User: The target is a DinB family protein from Bacillaceae.

Target sequence: MQLFFQYNWRVREEWFEWCKNLTDEELQQKRSGGVGSIIETLLHIIDVEYSWINVLKGEKVIDFTIREYHSLEKIIRLSRELQSEMITYLQNWNIAWENENATPPWMDGTYKKGEIIRHVIAHEIHHAGQLSVWARDMGREPVGASFIGRGFIPEKKAGYPAF

Starting minibinder: SEERREKLLKARRKKARKEYEEYRKKNPGNDDFELFEKFAKKFLRKIAKEEGLEDEDIEDDVEHLFVALLKQYG

Reply: Every structure and effect discussed here is computed, not measured.

User: Binder Phe33 rests on target Val35 and Gly36, while binder Lys71 pairs with target Asp47 and Asp63 and contacts Ser51 and Trp106. Is phenylalanine 33 to lysine plus lysine 71 to threonine an upgrade?

Reply: No, a large predicted downgrade, with no reliable docking. Losing either the ring or the charge could be responsible.

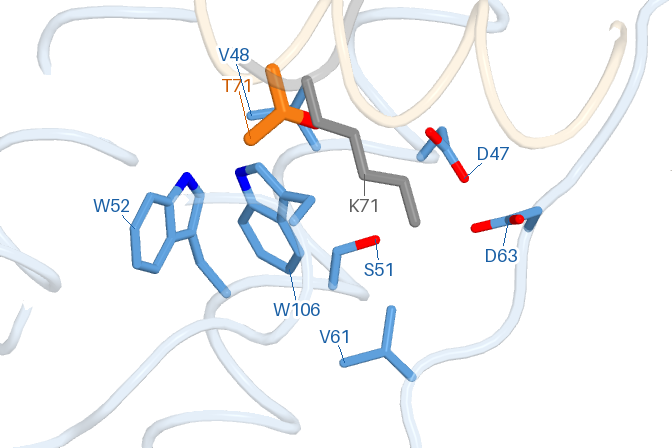
Lysine 71 to threonine, overlaid on the starting pose near target Asp47, Ser51 and Asp63, with the old side chain gray, the new orange and target residues blue. Throughout, dashed lines are the polar contacts of just the one model drawn; only those that persist from model to model count as bonds in the text.

User: The binder's terminal Gly74 grazes target His44, His123 and His127. Does glycine 74 to phenylalanine tighten or loosen the modelled complex?

Reply: It tightens it, and this mutant becomes the template. Phe74's backbone hydrogen-bonds to all three histidines, perhaps because a residue less flexible than glycine steadies the chain end.

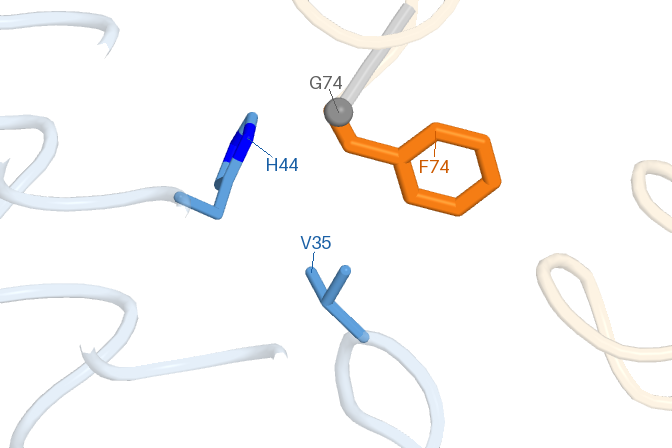
Glycine 74 to phenylalanine, near target Val35 and His44.

User: Binder Lys71 now contacts target Ser51, Asp63 and Trp106. Which way does lysine 71 to proline move binding?

Reply: Sharply downward in the prediction, leaving no dependable pose. Proline removes the charge and probably disrupts the binder's third helix.

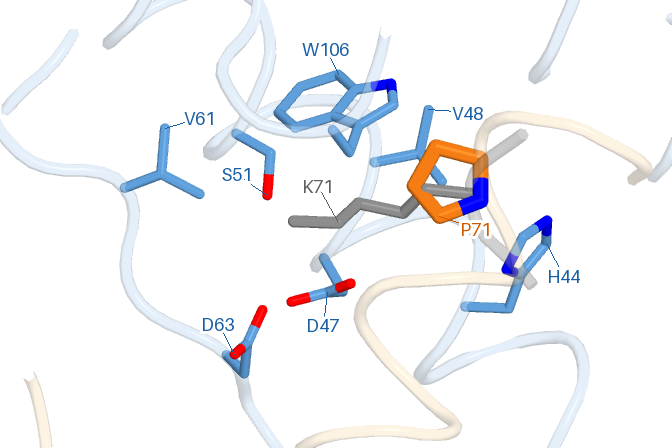
Lysine 71 to proline, near target Asp47, Ser51, Asp63 and Trp106.

User: Binder Glu63 lies against target Thr65 and pairs with Arg67. Glutamate 63 to aspartate: gain, loss or wash?

Reply: A predicted wash. The shorter acid still reaches both partners, which apparently suffices.

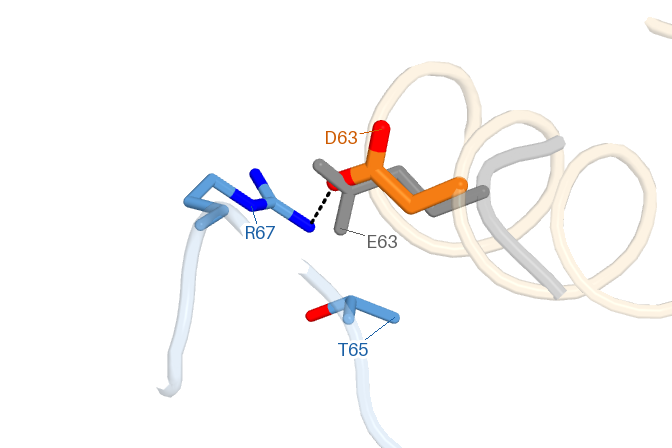
Glutamate 63 to aspartate, beside target Thr65 and Arg67.

User: Binder Glu37 forms a salt bridge with target Lys30 but sits near Glu40. Is glutamate 37 to lysine an upgrade?

Reply: No, a predicted downgrade. Lys37 faces the like charge of target Lys30, so attraction likely turns into repulsion.

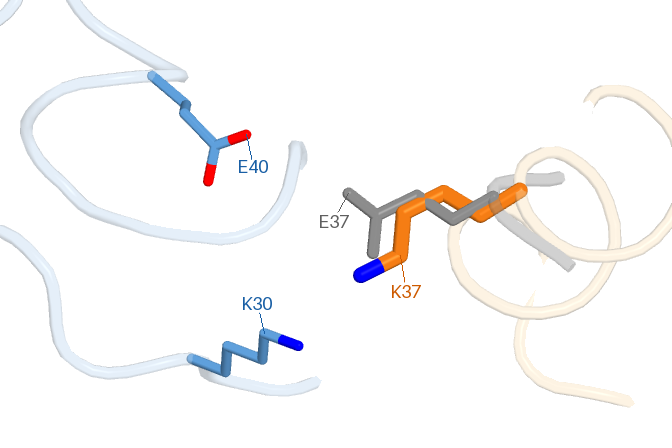
Glutamate 37 to lysine, with target Lys30 and Glu40.

User: Binder Ala68 only brushes target Trp106. Does alanine 68 to glycine tighten or loosen the complex?

Reply: Neither, in the model. Glycine brushes the same ring, so the methyl group seems to add little.

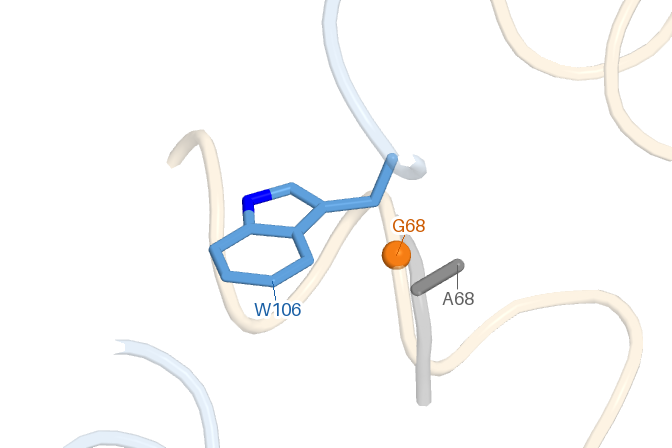
Alanine 68 to glycine, beside target Trp106.

User: Binder Arg17 pairs with target Asp108, and binder Glu59 with target Arg67. Which way does binding go with arginine 17 to alanine and glutamate 59 to alanine?

Reply: No real change is predicted. Neither alanine holds a contact, suggesting both salt bridges are dispensable.

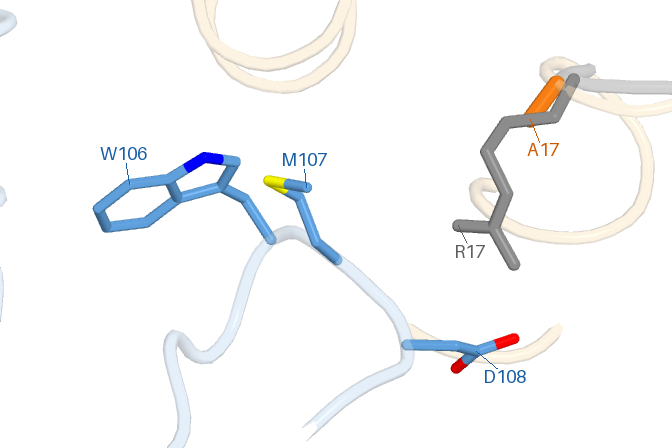
Arginine 17 to alanine, near target Trp106, Met107 and Asp108.

User: Binder Val67 touches target Asp63, and binder Phe74 bonds to the target histidines. Valine 67 to methionine with phenylalanine 74 to valine: gain, loss or wash?

Reply: A large predicted loss. Met67 reaches target Leu43 and Phe64, while Val74 meets His126 and gives up the three histidine bonds. That forfeit may be the cause, though methionine's bulk could also matter.

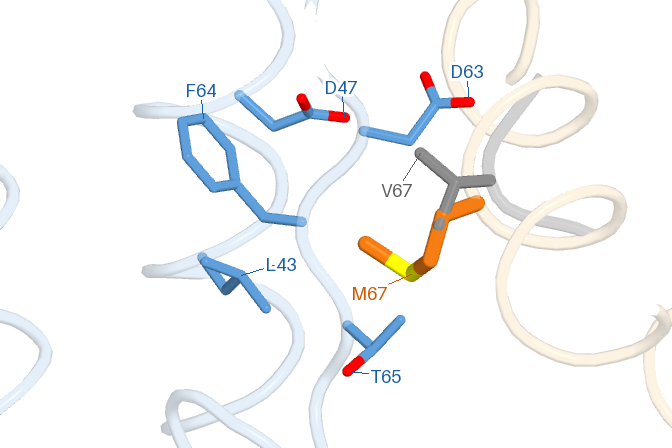
Valine 67 to methionine, near target Leu43, Asp63 and Phe64.

User: Binder Phe33 covers target Val35 and Gly36, and binder Val67 meets target Asp63. Is phenylalanine 33 to isoleucine plus valine 67 to tyrosine an upgrade?

Reply: No, a steep predicted downgrade. Ile33 keeps only target Val35, and Tyr67 moves to Thr65 and Ile66, bonding to the latter's backbone. Lost coverage or an oversized ring could explain it.

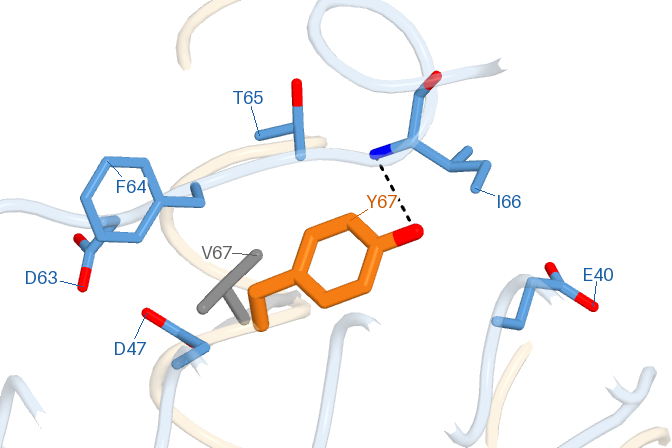
Valine 67 to tyrosine, near target Asp63, Thr65 and Ile66.

User: Take binder Phe33 again, on target Val35 and Gly36, and binder Glu63, on target Thr65 and Arg67. Does phenylalanine 33 to methionine with glutamate 63 to aspartate tighten or loosen things?

Reply: It loosens the modelled complex. The aspartate keeps its salt bridge and is neutral alone, which points to Met33. It loses target Gly36, whose exposed backbone probably suits a flat ring.

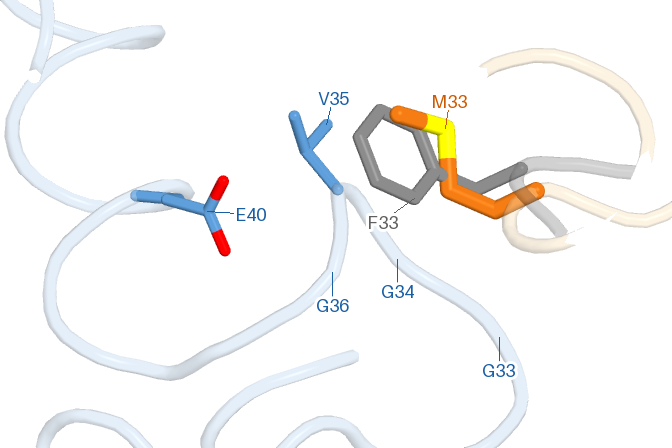
Phenylalanine 33 to methionine, near target Val35 and Gly36.

User: Binder Leu70 leans on target Val35 and His44. Which way does binding move if leucine 70 to isoleucine accompanies phenylalanine 33 to isoleucine?

Reply: Far downward, by prediction. Ile33 again loses target Gly36, and Ile70 loses target Val35. Both plausibly weaken the grip on that loop.

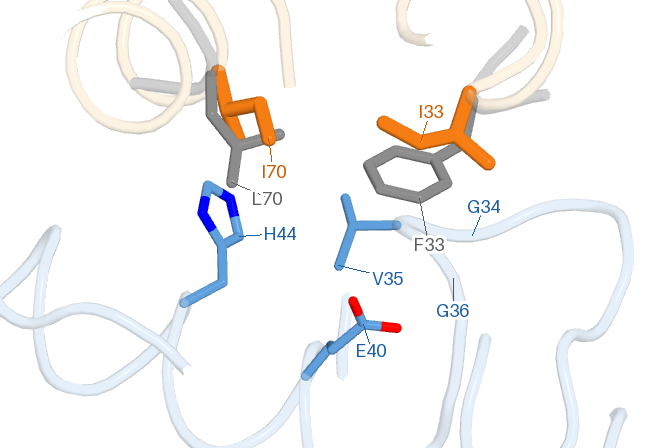
Phenylalanine 33 to isoleucine and leucine 70 to isoleucine, near target Val35, Gly36 and His44.

User: Binder Phe33 still sits on that loop, and binder Lys71 on target Ser51, Asp63 and Trp106. Phenylalanine 33 to tyrosine with lysine 71 to arginine: gain, loss or wash?

Reply: A predicted gain, and the new template. Tyr33 keeps the ring contacts and hydrogen-bonds to target Glu40. Arg71 keeps lysine's partners and adds target Asp47 and the Ile62 backbone, as suits its broader charged head. Either mutation could carry the gain.

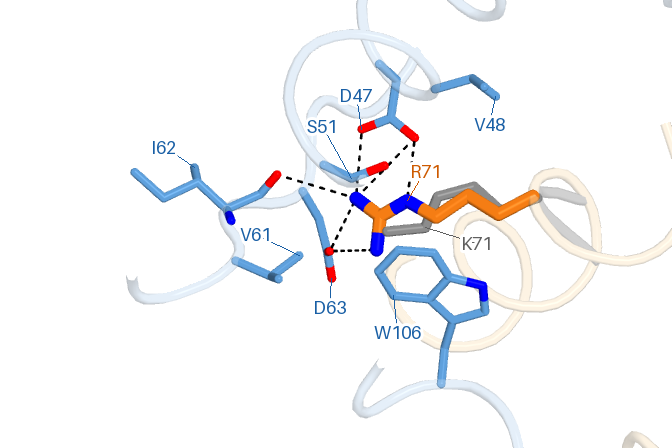
Lysine 71 to arginine, among target Asp47, Ser51, Ile62, Asp63 and Trp106.

User: Binder Glu63 lies along target Thr65 and Arg67, and binder Gln72 against target Met107. Is glutamate 63 to aspartate plus glutamine 72 to isoleucine an upgrade?

Reply: No, more of a predicted sidegrade. The aspartate pairs with target Arg67 and Ile72 adds target Trp106, without evident benefit.

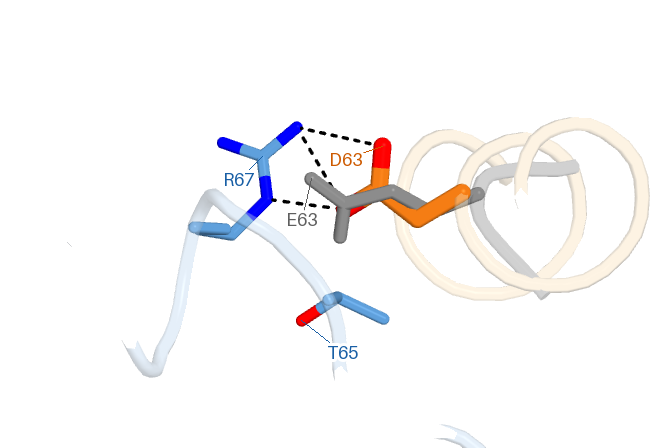
Glutamate 63 to aspartate, with target Thr65 and Arg67.

User: Binder Asp31 bonds to the backbone of target Gly33, and binder Val67 touches target Asp63 and Thr65. Does aspartate 31 to threonine with valine 67 to alanine tighten or loosen the complex?

Reply: The modelled complex loosens. Thr31 drops the hydrogen bond and Ala67 no longer reaches target Thr65; either loss could account for it.

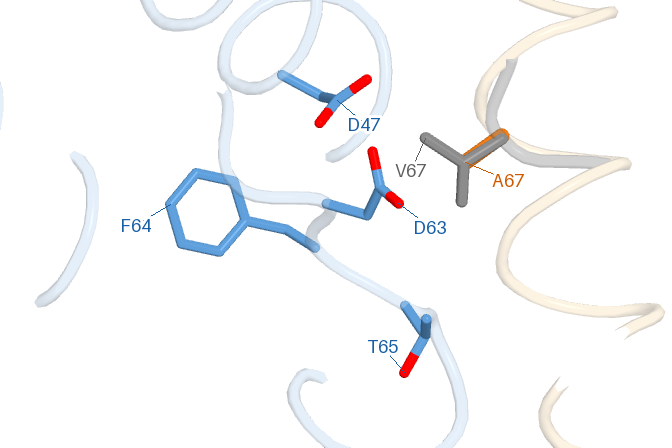
Valine 67 to alanine, near target Asp63 and Thr65.

User: Binder Lys42 has no lasting target contact, and binder Leu70 now just skims target Val35 and His44. Which way do lysine 42 to leucine and leucine 70 to alanine take binding?

Reply: Upward in the prediction, so both enter the template. Leu42 stays off the target and Ala70 only grazes target His44. Binder His64 gains target Thr65 and binder Arg71 gains target Val48, while Tyr33 loses its hydrogen bond. The third helix may settle better, but the contacts give no clear explanation.

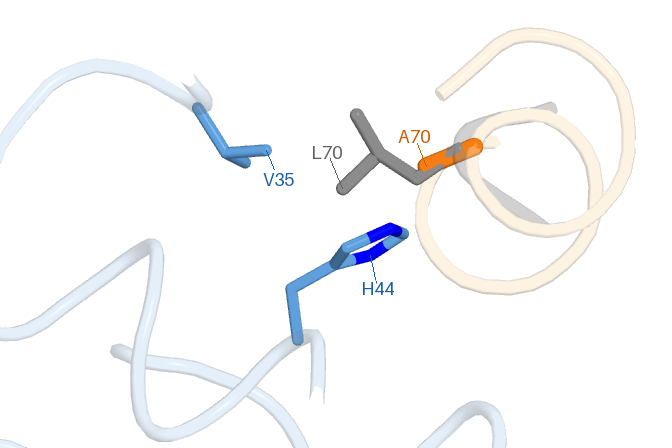
Leucine 70 to alanine, near target Val35 and His44.

User: Binder Val62 makes no regular target contact, and binder Ala68 skims target Trp106. Valine 62 to alanine with alanine 68 to isoleucine: gain, loss or wash?

Reply: A predicted loss. Ile68 presses on target Asp63 and Trp106, and binder Arg71 loses its salt bridge to that aspartate, suggesting crowding. Ala62 remains off the target but could affect the fold.

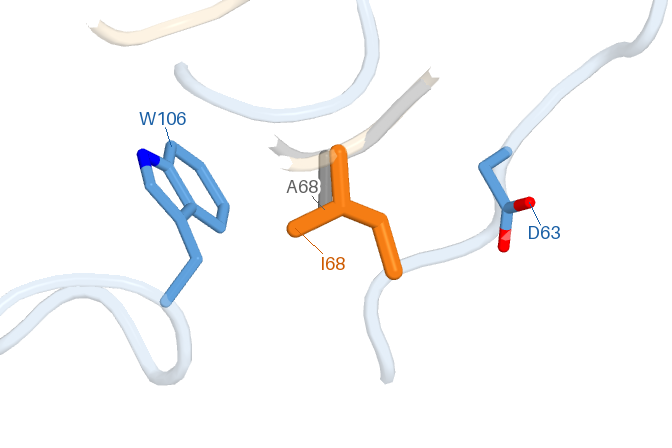
Alanine 68 to isoleucine, beside target Asp63 and Trp106.

User: Binder Gln72 touches target Met107. Is glutamine 72 to isoleucine alone an upgrade?

Reply: No, a predicted sidegrade. Ile72 adds target Trp106, but binder Arg17 loses its bonds to target Trp106 and Asp108, and binder Arg71 leaves target Val48. The changes may cancel.

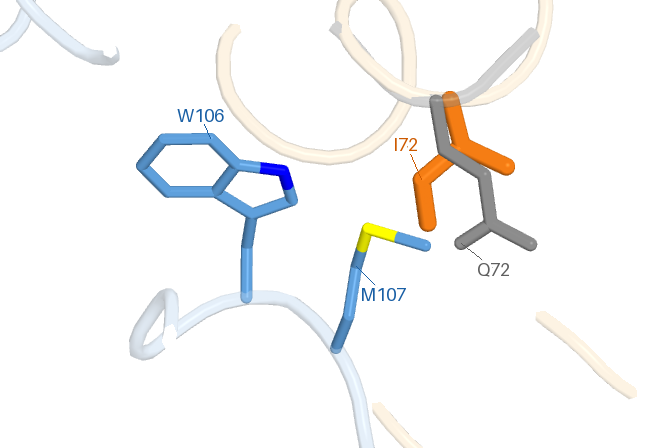
Glutamine 72 to isoleucine, beside target Trp106 and Met107.

User: Binder Arg24 has no consistent target partner. Does arginine 24 to lysine tighten or loosen the complex?

Reply: Neither; the modelled complex is essentially unchanged. Lysine keeps the charge and likewise stays clear of the target.

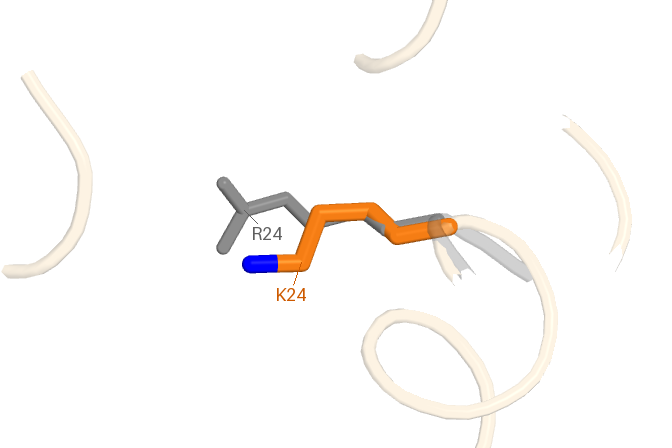
Arginine 24 to lysine, with no target residue close enough to draw.

User: Which design is best overall, and what does this target want?

Reply: The best carries Tyr33, Leu42, Ala70, Arg71 and Phe74. It is predicted to bind far better than the start, with a confidently modelled interface.

Its sequence: SEERREKLLKARRKKARKEYEEYRKKNPGNDDYELFEKFAKLFLRKIAKEEGLEDEDIEDDVEHLFVALARQYF

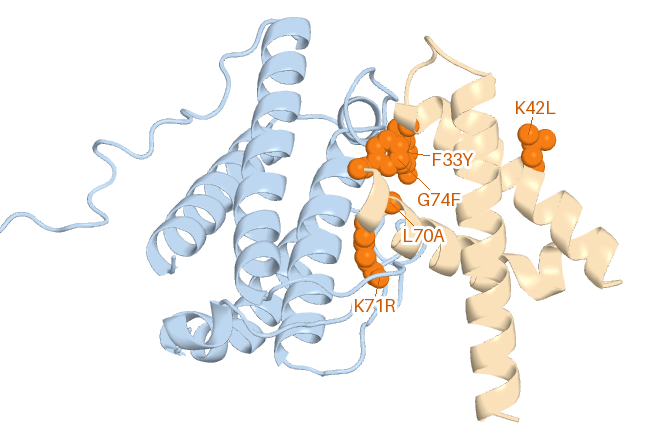
The whole final complex, with the target pale blue, the binder pale orange and side chains that differ from the start as orange spheres.

The predictions favor a long, positive side chain at binder position 71, reaching target Asp47, Ser51 and Asp63, and an aromatic ring at 33 over target Val35 and Gly36. They favor phenylalanine at 74, with its backbone bonded to the three target histidines, and an acid at 37 facing target Lys30. Valine at 67 and aspartate at 31 look worth keeping, as do small residues at 68 and 70, though that evidence comes largely from paired mutations. Binder positions 17, 24, 59, 63 and 72 tolerate the changes tried.

The predictions disfavor proline at 71 and lysine at 37 and, less certainly, nonaromatic residues at 33 and added bulk at 67 or 68, even when that bulk makes new contacts.